The target is a PqqD family protein from an unclassified Emticicia.

Target sequence: MNQKLNTTEIIIRKKENIESNILGDELVIMNVETGKYITLNNIATVIWEKLEQPTTAENLIQHLISRFDVNEDQCARETYAFLEKLKEQGLIS

Starting minibinder sequence: MKLKFEEDEDEADRLKRVIMMLDEAIKRLEKRIKSGEGSEEEKEADKKQLKLLKKYEKRFEEELKKQ

Computed backbone of the complex, before any changes:
Amino acid sequence: MNQKLNTTEIIIRKKENIESNILGDELVIMNVETGKYITLNNIATVIWEKLEQPTTAENLIQHLISRFDVNEDQCARETYAFLEKLKEQGLIS
Amino acid sequence: MKLKFEEDEDEADRLKRVIMMLDEAIKRLEKRIKSGEGSEEEKEADKKQLKLLKKYEKRFEEELKKQ
């Protein structure tokens, strides 16, 4: 099954009105204007930190595969789900 | 891969967390302003940011009371 999206579009992380804080072992990211937030585990935080510079889903997935012992297809599916949630929350464009 | 990300479904719990995070940010900013550090431009930006954060916190506090 071709779950790999052709994803060379540039993803840009929102910088305005974002506050973050470490809570236990997790990162909490909040849009202070809407009051919506999302809590990220260690691996999701790696993605969030890589988004500090504009990048693509392809680059994010390759970074994760190079750094962790993960299944490529599952990595792609999970990364896309996370990116879609970030977009829904207004945290990336 | 164990990519996990979540948000609270309970509106009251969400608002409580938001207010707590804003309070922490406000306290850090108030401390910086009281110290008198920074250029005049930085001091003015800090004061504007403080007003904005307090405005949002008050709005969320009012929304929490409706819960």

Every structure here is modeled, and every statement about binding is a prediction drawn from those models rather than a measurement.

## Trial 1: Glu7Asn + Arg28Val + Tyr56Asp

The triple mutation Glu7Asn + Arg28Val + Tyr56Asp scores far below its parent, the starting design. In the parent, binder Glu7 and Arg28 form salt bridges with target Lys85 and Glu19, respectively, while binder Tyr56 lies against target Val32 and Glu33. The mutant gives up both charges and the ring. It cannot be placed reliably on the target, and the loss cannot be assigned to any one mutation.

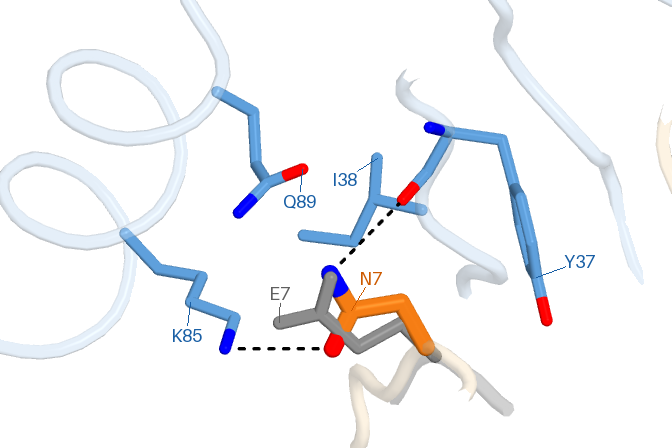
Glu7Asn is shown with the old side chain in gray, the new one in orange, and target Tyr37, Ile38, Lys85 and Gln89 in blue. Here and below, any dashes link polar atoms that lie close in one sampled model; the description keeps to bonds found in a majority of the models.

## Trial 2: Phe60Tyr

Phe60Tyr is predicted to strengthen binding greatly, and the mutant becomes the parent. In the binder's second helix, Phe60 rests against target Thr34 and Gly35. Tyrosine keeps the Gly35 contact and adds hydrogen bonds to the target backbone at Val32, Glu33 and Gly35. The added hydroxyl probably explains the gain, since this turn of the target offers backbone polar groups that phenylalanine cannot satisfy.

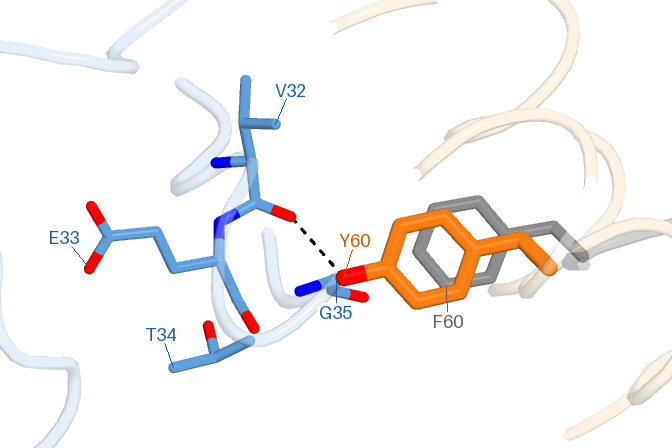
Phe60Tyr appears beside target Val32, Glu33, Thr34 and Gly35.

## Trial 3: Leu3Ile + Glu7Ser

Predicted binding is improved by Leu3Ile + Glu7Ser, and both mutations are carried forward. The binder shifts: its residue 3 leaves a largely hydrophobic pocket lined by target Ala44, Ile47 and Phe82 for neighboring Leu64, Val70 and Cys75, and binder Phe5 takes over the pocket. Binder residue 7 trades its salt bridge to target Lys85 for hydrogen bonds with target Glu26 and the Thr39 backbone. Either mutation, or both, could drive the gain.

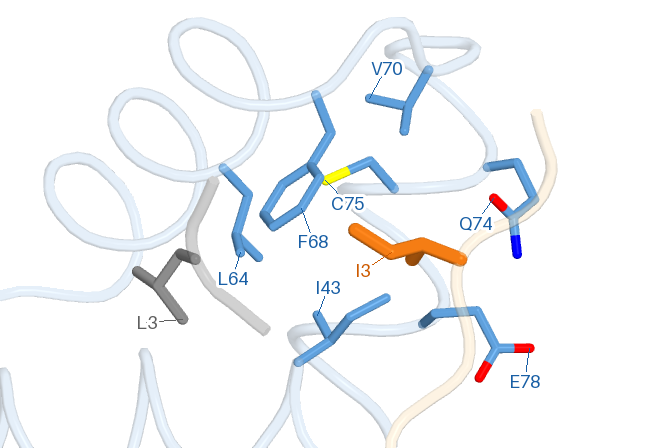
Leu3Ile is shown near target Ile43, Leu64, Val70, Cys75 and Glu78, with the old binder laid onto the new pose.

## Trial 4: Phe5Leu + Glu6His + Arg17Glu

With Phe5Leu + Glu6His + Arg17Glu, predicted binding is sharply reduced. The pose shifts, and binder residue 5 moves out of the pocket to lie against target Ile38, Phe82 and Lys85. Binder residue 6 exchanges a salt bridge with target Lys85 for a hydrogen bond to Thr39, while binder residue 17 moves from target Leu23 to Asn21. Lost burial and lost charge pairing may both contribute.

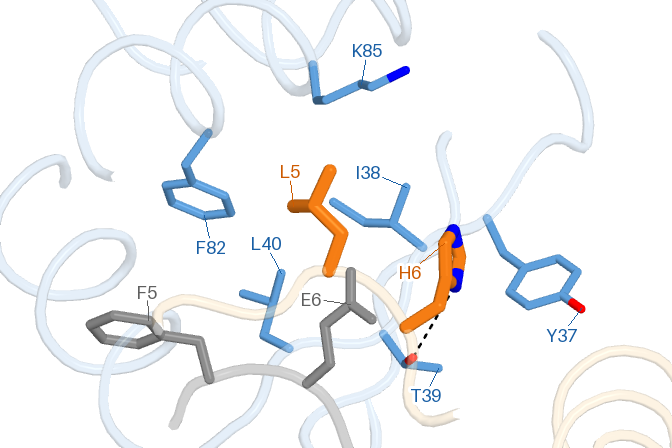
Phe5Leu and Glu6His appear near target Ile38, Thr39, Phe82 and Lys85, with the old binder superimposed on the new pose.

## Trial 5: Phe5Leu

On its own, Phe5Leu scores below the parent. The binder's leucine retains the backbone hydrogen bond to target Asn41 and still meets Ile43, Ala44, Glu78 and Phe82. It no longer reaches target Ile47, Leu64 or Thr79, which suggests that the smaller side chain fills this pocket between the target's helices less completely than the ring does.

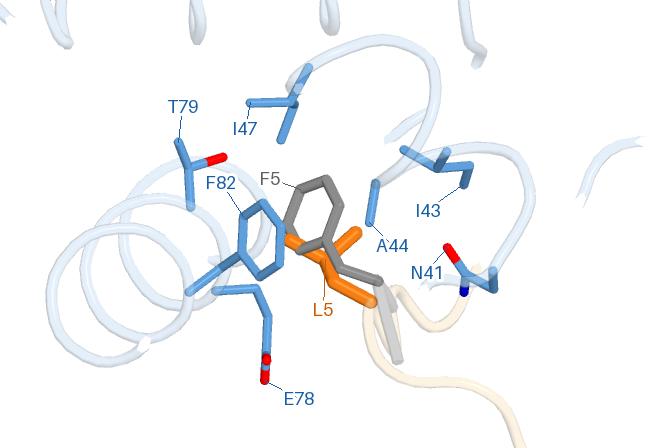
Phe5Leu is drawn among target Asn41, Ile43, Ala44, Ile47, Glu78, Thr79 and Phe82.

## Trial 6: Glu6Asp

Glu6Asp gives a better predicted binder and is kept. Binder Glu6 contacts target Ile38 and pairs with Lys85. Aspartate stays against Ile38 and hydrogen-bonds to target Thr39 through both backbone and side chain, so the shorter acid seems to suit a close approach to this strand. The binder's N-terminal loop also resettles, with Ile3 in the pocket and Phe5 against target Ile38, Ala81, Phe82 and Lys85.

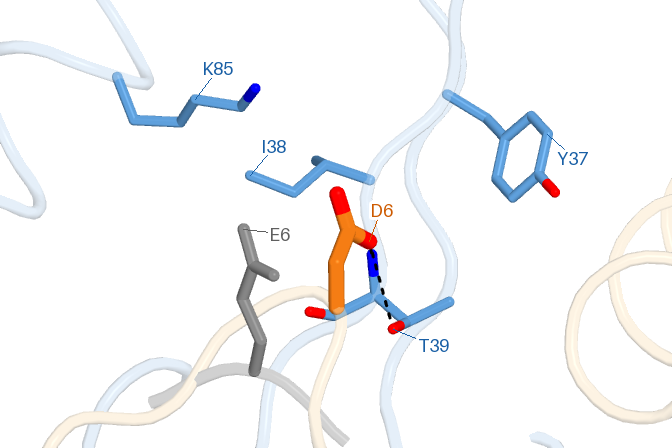
Glu6Asp is shown with target Tyr37, Ile38, Thr39 and Lys85, the old binder overlaid on the new pose.

## Trial 7: Lys4Ile + Leu22Ala

Lys4Ile + Leu22Ala is predicted to weaken binding severely. Binder Lys4 lies along target Asn41, and their backbones pair. Isoleucine keeps a hydrogen bond to Asn41 but loses that pairing and meets target Glu78. In the binder's first helix, Ala22 gives up the leucine's contact with target Met30. A disturbed loop and lost hydrophobic contact are both possible causes, and this trial does not separate them.

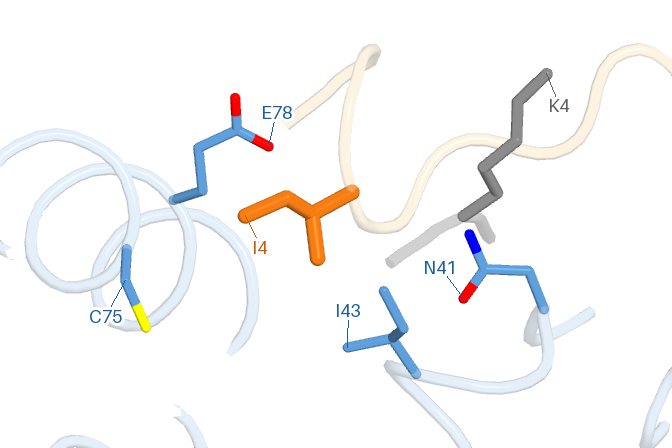
Lys4Ile appears near target Asn41, Ile43, Cys75 and Glu78, with the old binder laid onto the new pose.

## Trial 8: Phe5Gly

Phe5Gly makes a much poorer predicted binder. The parent's ring covers target Ile38, Ala81, Phe82 and Lys85, whereas glycine holds no lasting contact. Neighboring binder Asp6 also loses hydrogen bonds to target Thr39. Removing the ring probably both exposes a nonpolar patch and loosens the loop around it.

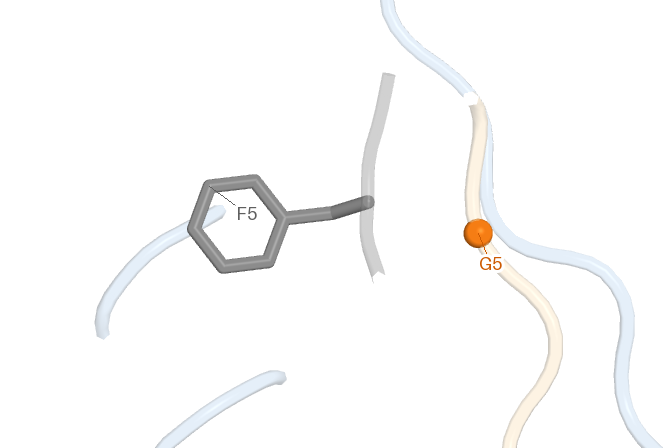
Phe5Gly is shown with the old binder overlaid on the new pose and no target residue near enough to draw.

## Trial 9: Lys2Phe

Predicted binding is essentially unchanged by Lys2Phe, and the parent stays. Binder Lys2 contributes a backbone hydrogen bond to target Asn41. Phenylalanine adds another to target Glu78 and settles against Ile43, Leu64, Phe68 and Val70. However, binder Met1 loses its hold on target Ile43 and Val70, so the ring may largely replace burial that already exists.

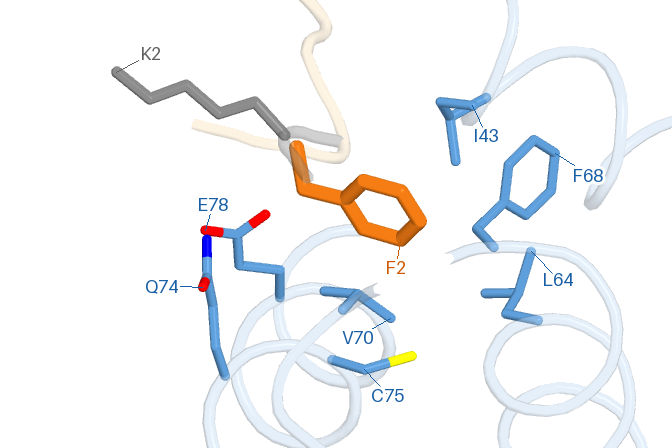
Lys2Phe is drawn beside target Ile43, Leu64, Phe68, Val70 and Glu78.

## Trial 10: Glu24Leu

Glu24Leu scores far below the parent. In the binder's first helix, Glu24 only grazes target Asn21, while leucine sits against it. A nonpolar side chain cannot hydrogen-bond with that amide, and farther away binder Asp6 loses contacts with target Ile38 and Thr39. The local change alone does not explain so large a drop.

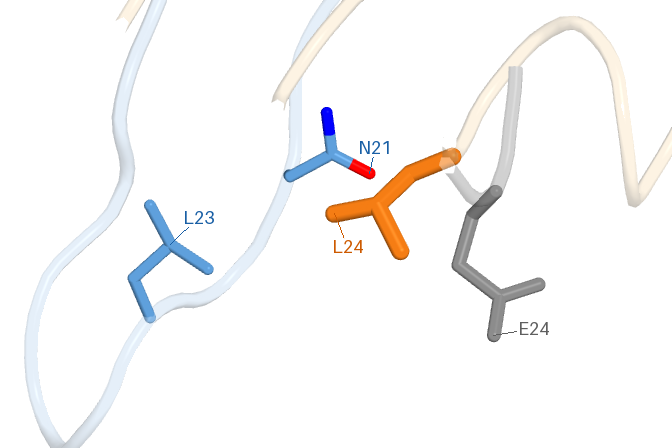
Glu24Leu appears next to target Asn21 and Leu23.

## Trial 11: Lys2Phe + Met21Ser

Predicted binding is greatly reduced with Lys2Phe + Met21Ser. Binder Phe2 makes the same contacts as in trial 9. Binder Met21 spans target Glu19, Ser20, Asn21, Val28 and Met30, whereas serine only hydrogen-bonds to Asn21 and touches Met30. Because Lys2Phe alone is neutral, suspicion falls on the loss of methionine.

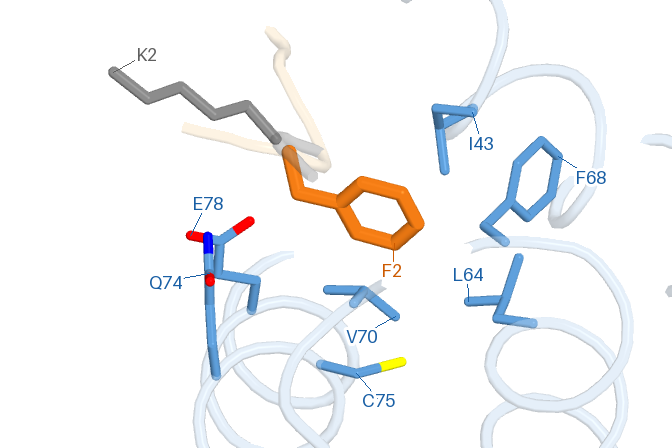
Lys2Phe is shown among target Ile43, Leu64, Phe68, Val70 and Glu78.

## Trial 12: Arg17Lys

Arg17Lys scores about level with the parent and is not retained. Binder Arg17 brushes target Leu23, Asp25, Glu26 and Val28. Lysine makes firmer contact with Leu23 and Val28 and forms a salt bridge with Glu26. Meanwhile binder Met21 loses touch with target Met30, which may offset these additions.

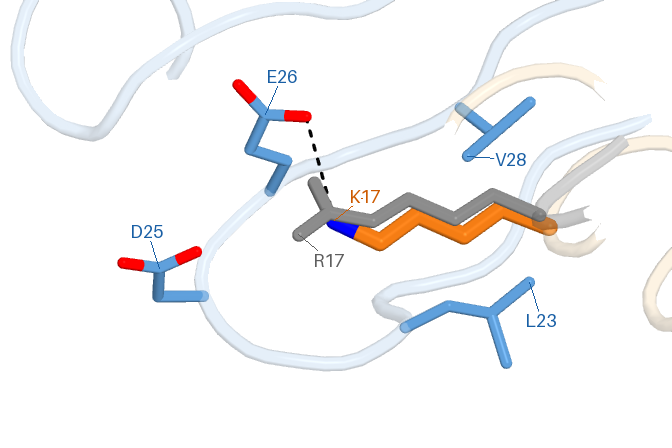
Arg17Lys is drawn with target Leu23, Asp25, Glu26 and Val28.

## Trial 13: Met21Ser

Met21Ser alone is predicted to weaken binding greatly, supporting the reading of trial 11. The binder's serine hydrogen-bonds to target Asn21 and touches Val28, but no longer reaches Glu19, Ser20 or Met30. New hydrogen bonds apparently cannot replace a long, flexible, nonpolar side chain spread across the target's strands.

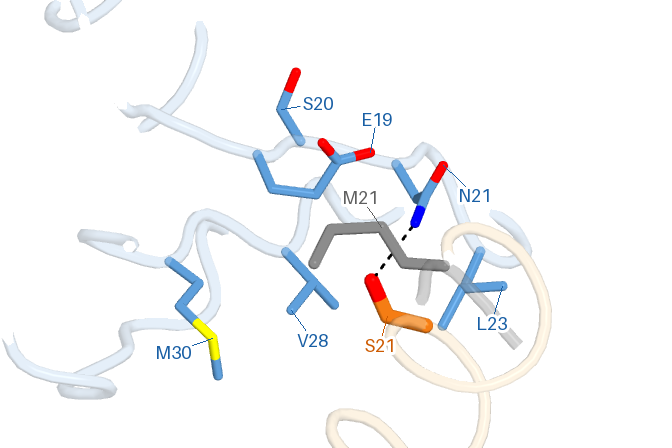
Met21Ser appears with target Glu19, Ser20, Asn21, Leu23, Val28 and Met30.

## Trial 14: Tyr60Phe

The reversion Tyr60Phe yields a far poorer predicted binder. In the parent, binder Tyr60 lies against target Met30 and Tyr37 and hydrogen-bonds to the Gly35 backbone. Phenylalanine loses that bond and rests on target Thr34 and Gly35 instead. Together with trial 2, this shows that the predictions favor the hydroxyl in two different backgrounds.

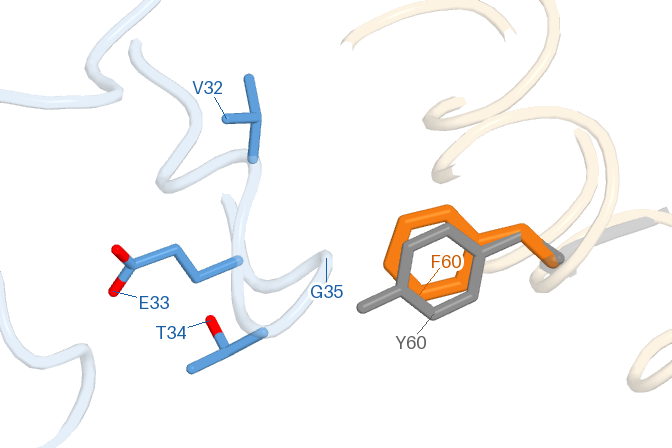
Tyr60Phe is shown beside target Val32, Glu33, Thr34 and Gly35, with the old binder superimposed on the new pose.

## Trial 15: Lys2Phe + Arg17Lys + Leu22Ala

Lys2Phe + Arg17Lys + Leu22Ala scores above the parent, and all three mutations are carried forward. Binder Phe2 nestles against target Ile43, Val70, Cys75 and Glu78. Binder Lys17 again contacts target Leu23 and Val28 and pairs with Glu26, while binder Ala22 lets go of target Met30.

The first two mutations are each neutral alone, and the third appears earlier only in a losing pair. The gain may depend on the combination, but the contacts do not reveal what alanine contributes.

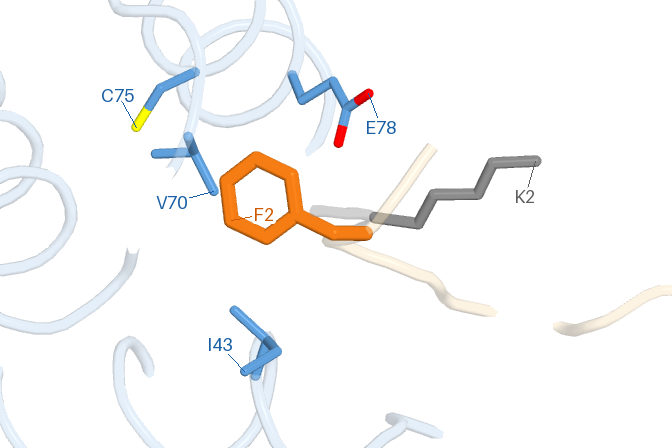
Lys2Phe is drawn against target Ile43, Val70, Cys75 and Glu78.

## Trial 16: Met1Leu

Met1Leu leaves predicted binding much the same, so methionine stays. Either side chain at the binder's N-terminus leans on target Glu78. With binder Phe2 covering the nearby hydrophobic surface, this position seems to discriminate little between two similar residues.

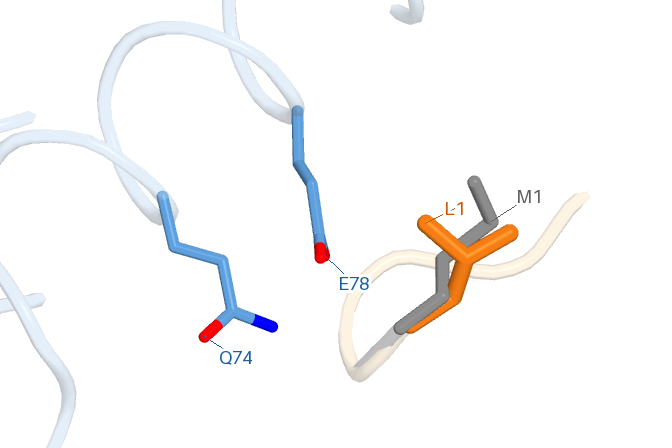
Met1Leu appears beside target Gln74 and Glu78.

## Trial 17: Phe2Ile + Lys4Arg + Glu9Ser

Phe2Ile + Lys4Arg + Glu9Ser scores on a par with the parent and is not adopted. Binder Ile2 covers less surface than the ring but keeps its backbone hydrogen bonds and its contacts with target Val70 and Cys75. Binder Arg4 reproduces the lysine's interactions with target Asn41, and binder Ser9 removes a negative charge near target Glu26. Reduced packing and relieved repulsion may cancel, or each may matter little.

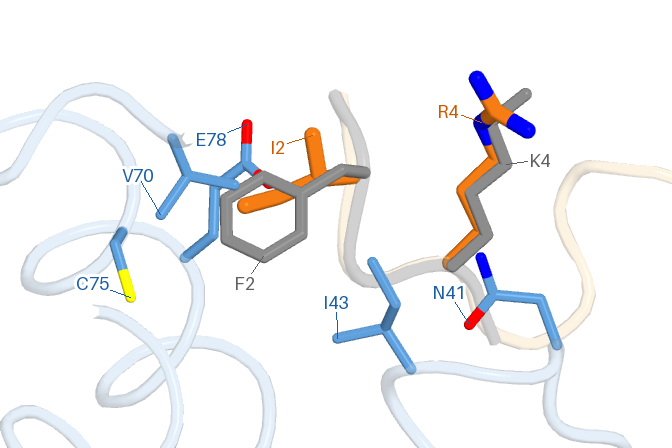
Phe2Ile and Lys4Arg are shown with target Asn41, Ile43, Val70, Cys75 and Glu78.

## Trial 18: Phe2Lys + Ile3Leu + Glu24Gln

Phe2Lys + Ile3Leu + Glu24Gln is a poorer predicted binder. Binder Lys2 makes only glancing contact with target Ile43. Binder residue 3 moves from the pocket to target Ile43, Val70 and Cys75, binder Phe5 moves in, and binder Lys4 loses its backbone pairing with target Asn41. Binder Gln24 preserves the hydrogen bond that Glu24 makes to target Asn21 in this parent, so the rearranged loop is the likelier cause.

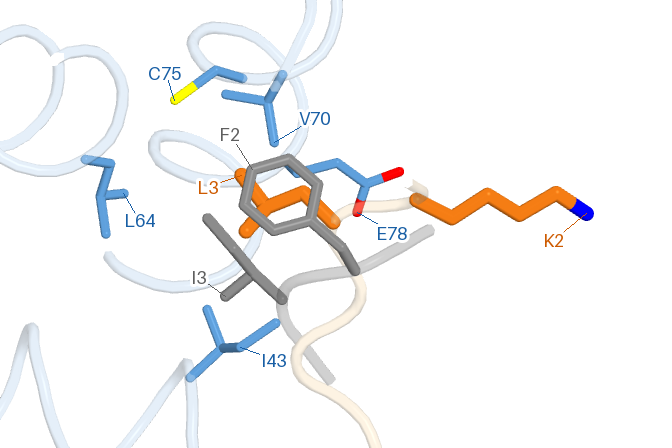
Ile3Leu and Phe2Lys appear near target Ile43, Leu64, Val70, Cys75 and Glu78, with the old binder laid onto the new pose.

## The final design and what the target favors

The best design comes from trial 15 and scores far above the start. It carries Lys2Phe + Leu3Ile + Glu6Asp + Glu7Ser + Arg17Lys + Leu22Ala + Phe60Tyr, and its interface is modeled with confidence.

Final sequence: MFIKFDSDEDEADRLKKVIMMADEAIKRLEKRIKSGEGSEEEKEADKKQLKLLKKYEKRYEEELKKQ

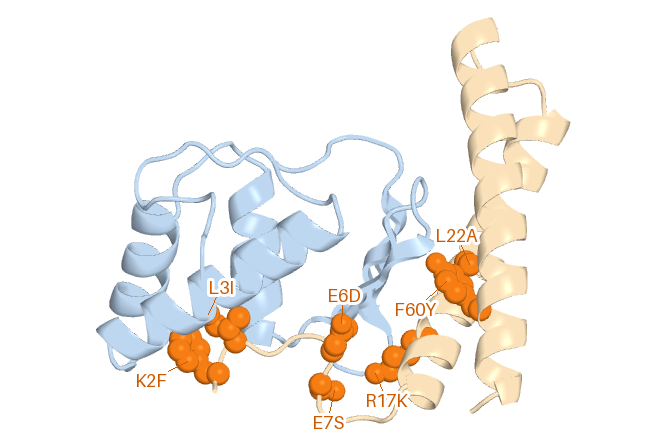
The final complex shows the target in pale blue, the binder in pale orange, and the side chains that differ from the start as orange spheres.

The predictions favor an N-terminal loop that combines hydrophobic side chains with backbone pairing. Binder position 2 suits phenylalanine, or perhaps isoleucine, against target Val70 and Cys75. Binder Ile3 fills the pocket at target Ala44, Ile47 and Phe82, and binder position 5 prefers phenylalanine to the smaller residues tried. Lysine or arginine at binder position 4 allows pairing with target Asn41, while a short acid at position 6 engages target Thr39.

On the binder's helices, the clearest predicted preferences are for Met21 across the target's strands and Tyr60 bonded to the backbone of target Gly35. Binder position 24 appears to suit a polar partner for target Asn21. Positive charges at binder positions 17 and 28 complement target Glu26 and Glu19, and binder Tyr56 covers the target's turn, although those charges and that ring are removed only alongside other mutations.

The changes to avoid, by these predictions, are shrinking binder Phe5 or Met21, removing the Tyr60 hydroxyl, placing leucine at position 24 and, less certainly, disrupting the loop's backbone pairing with the target.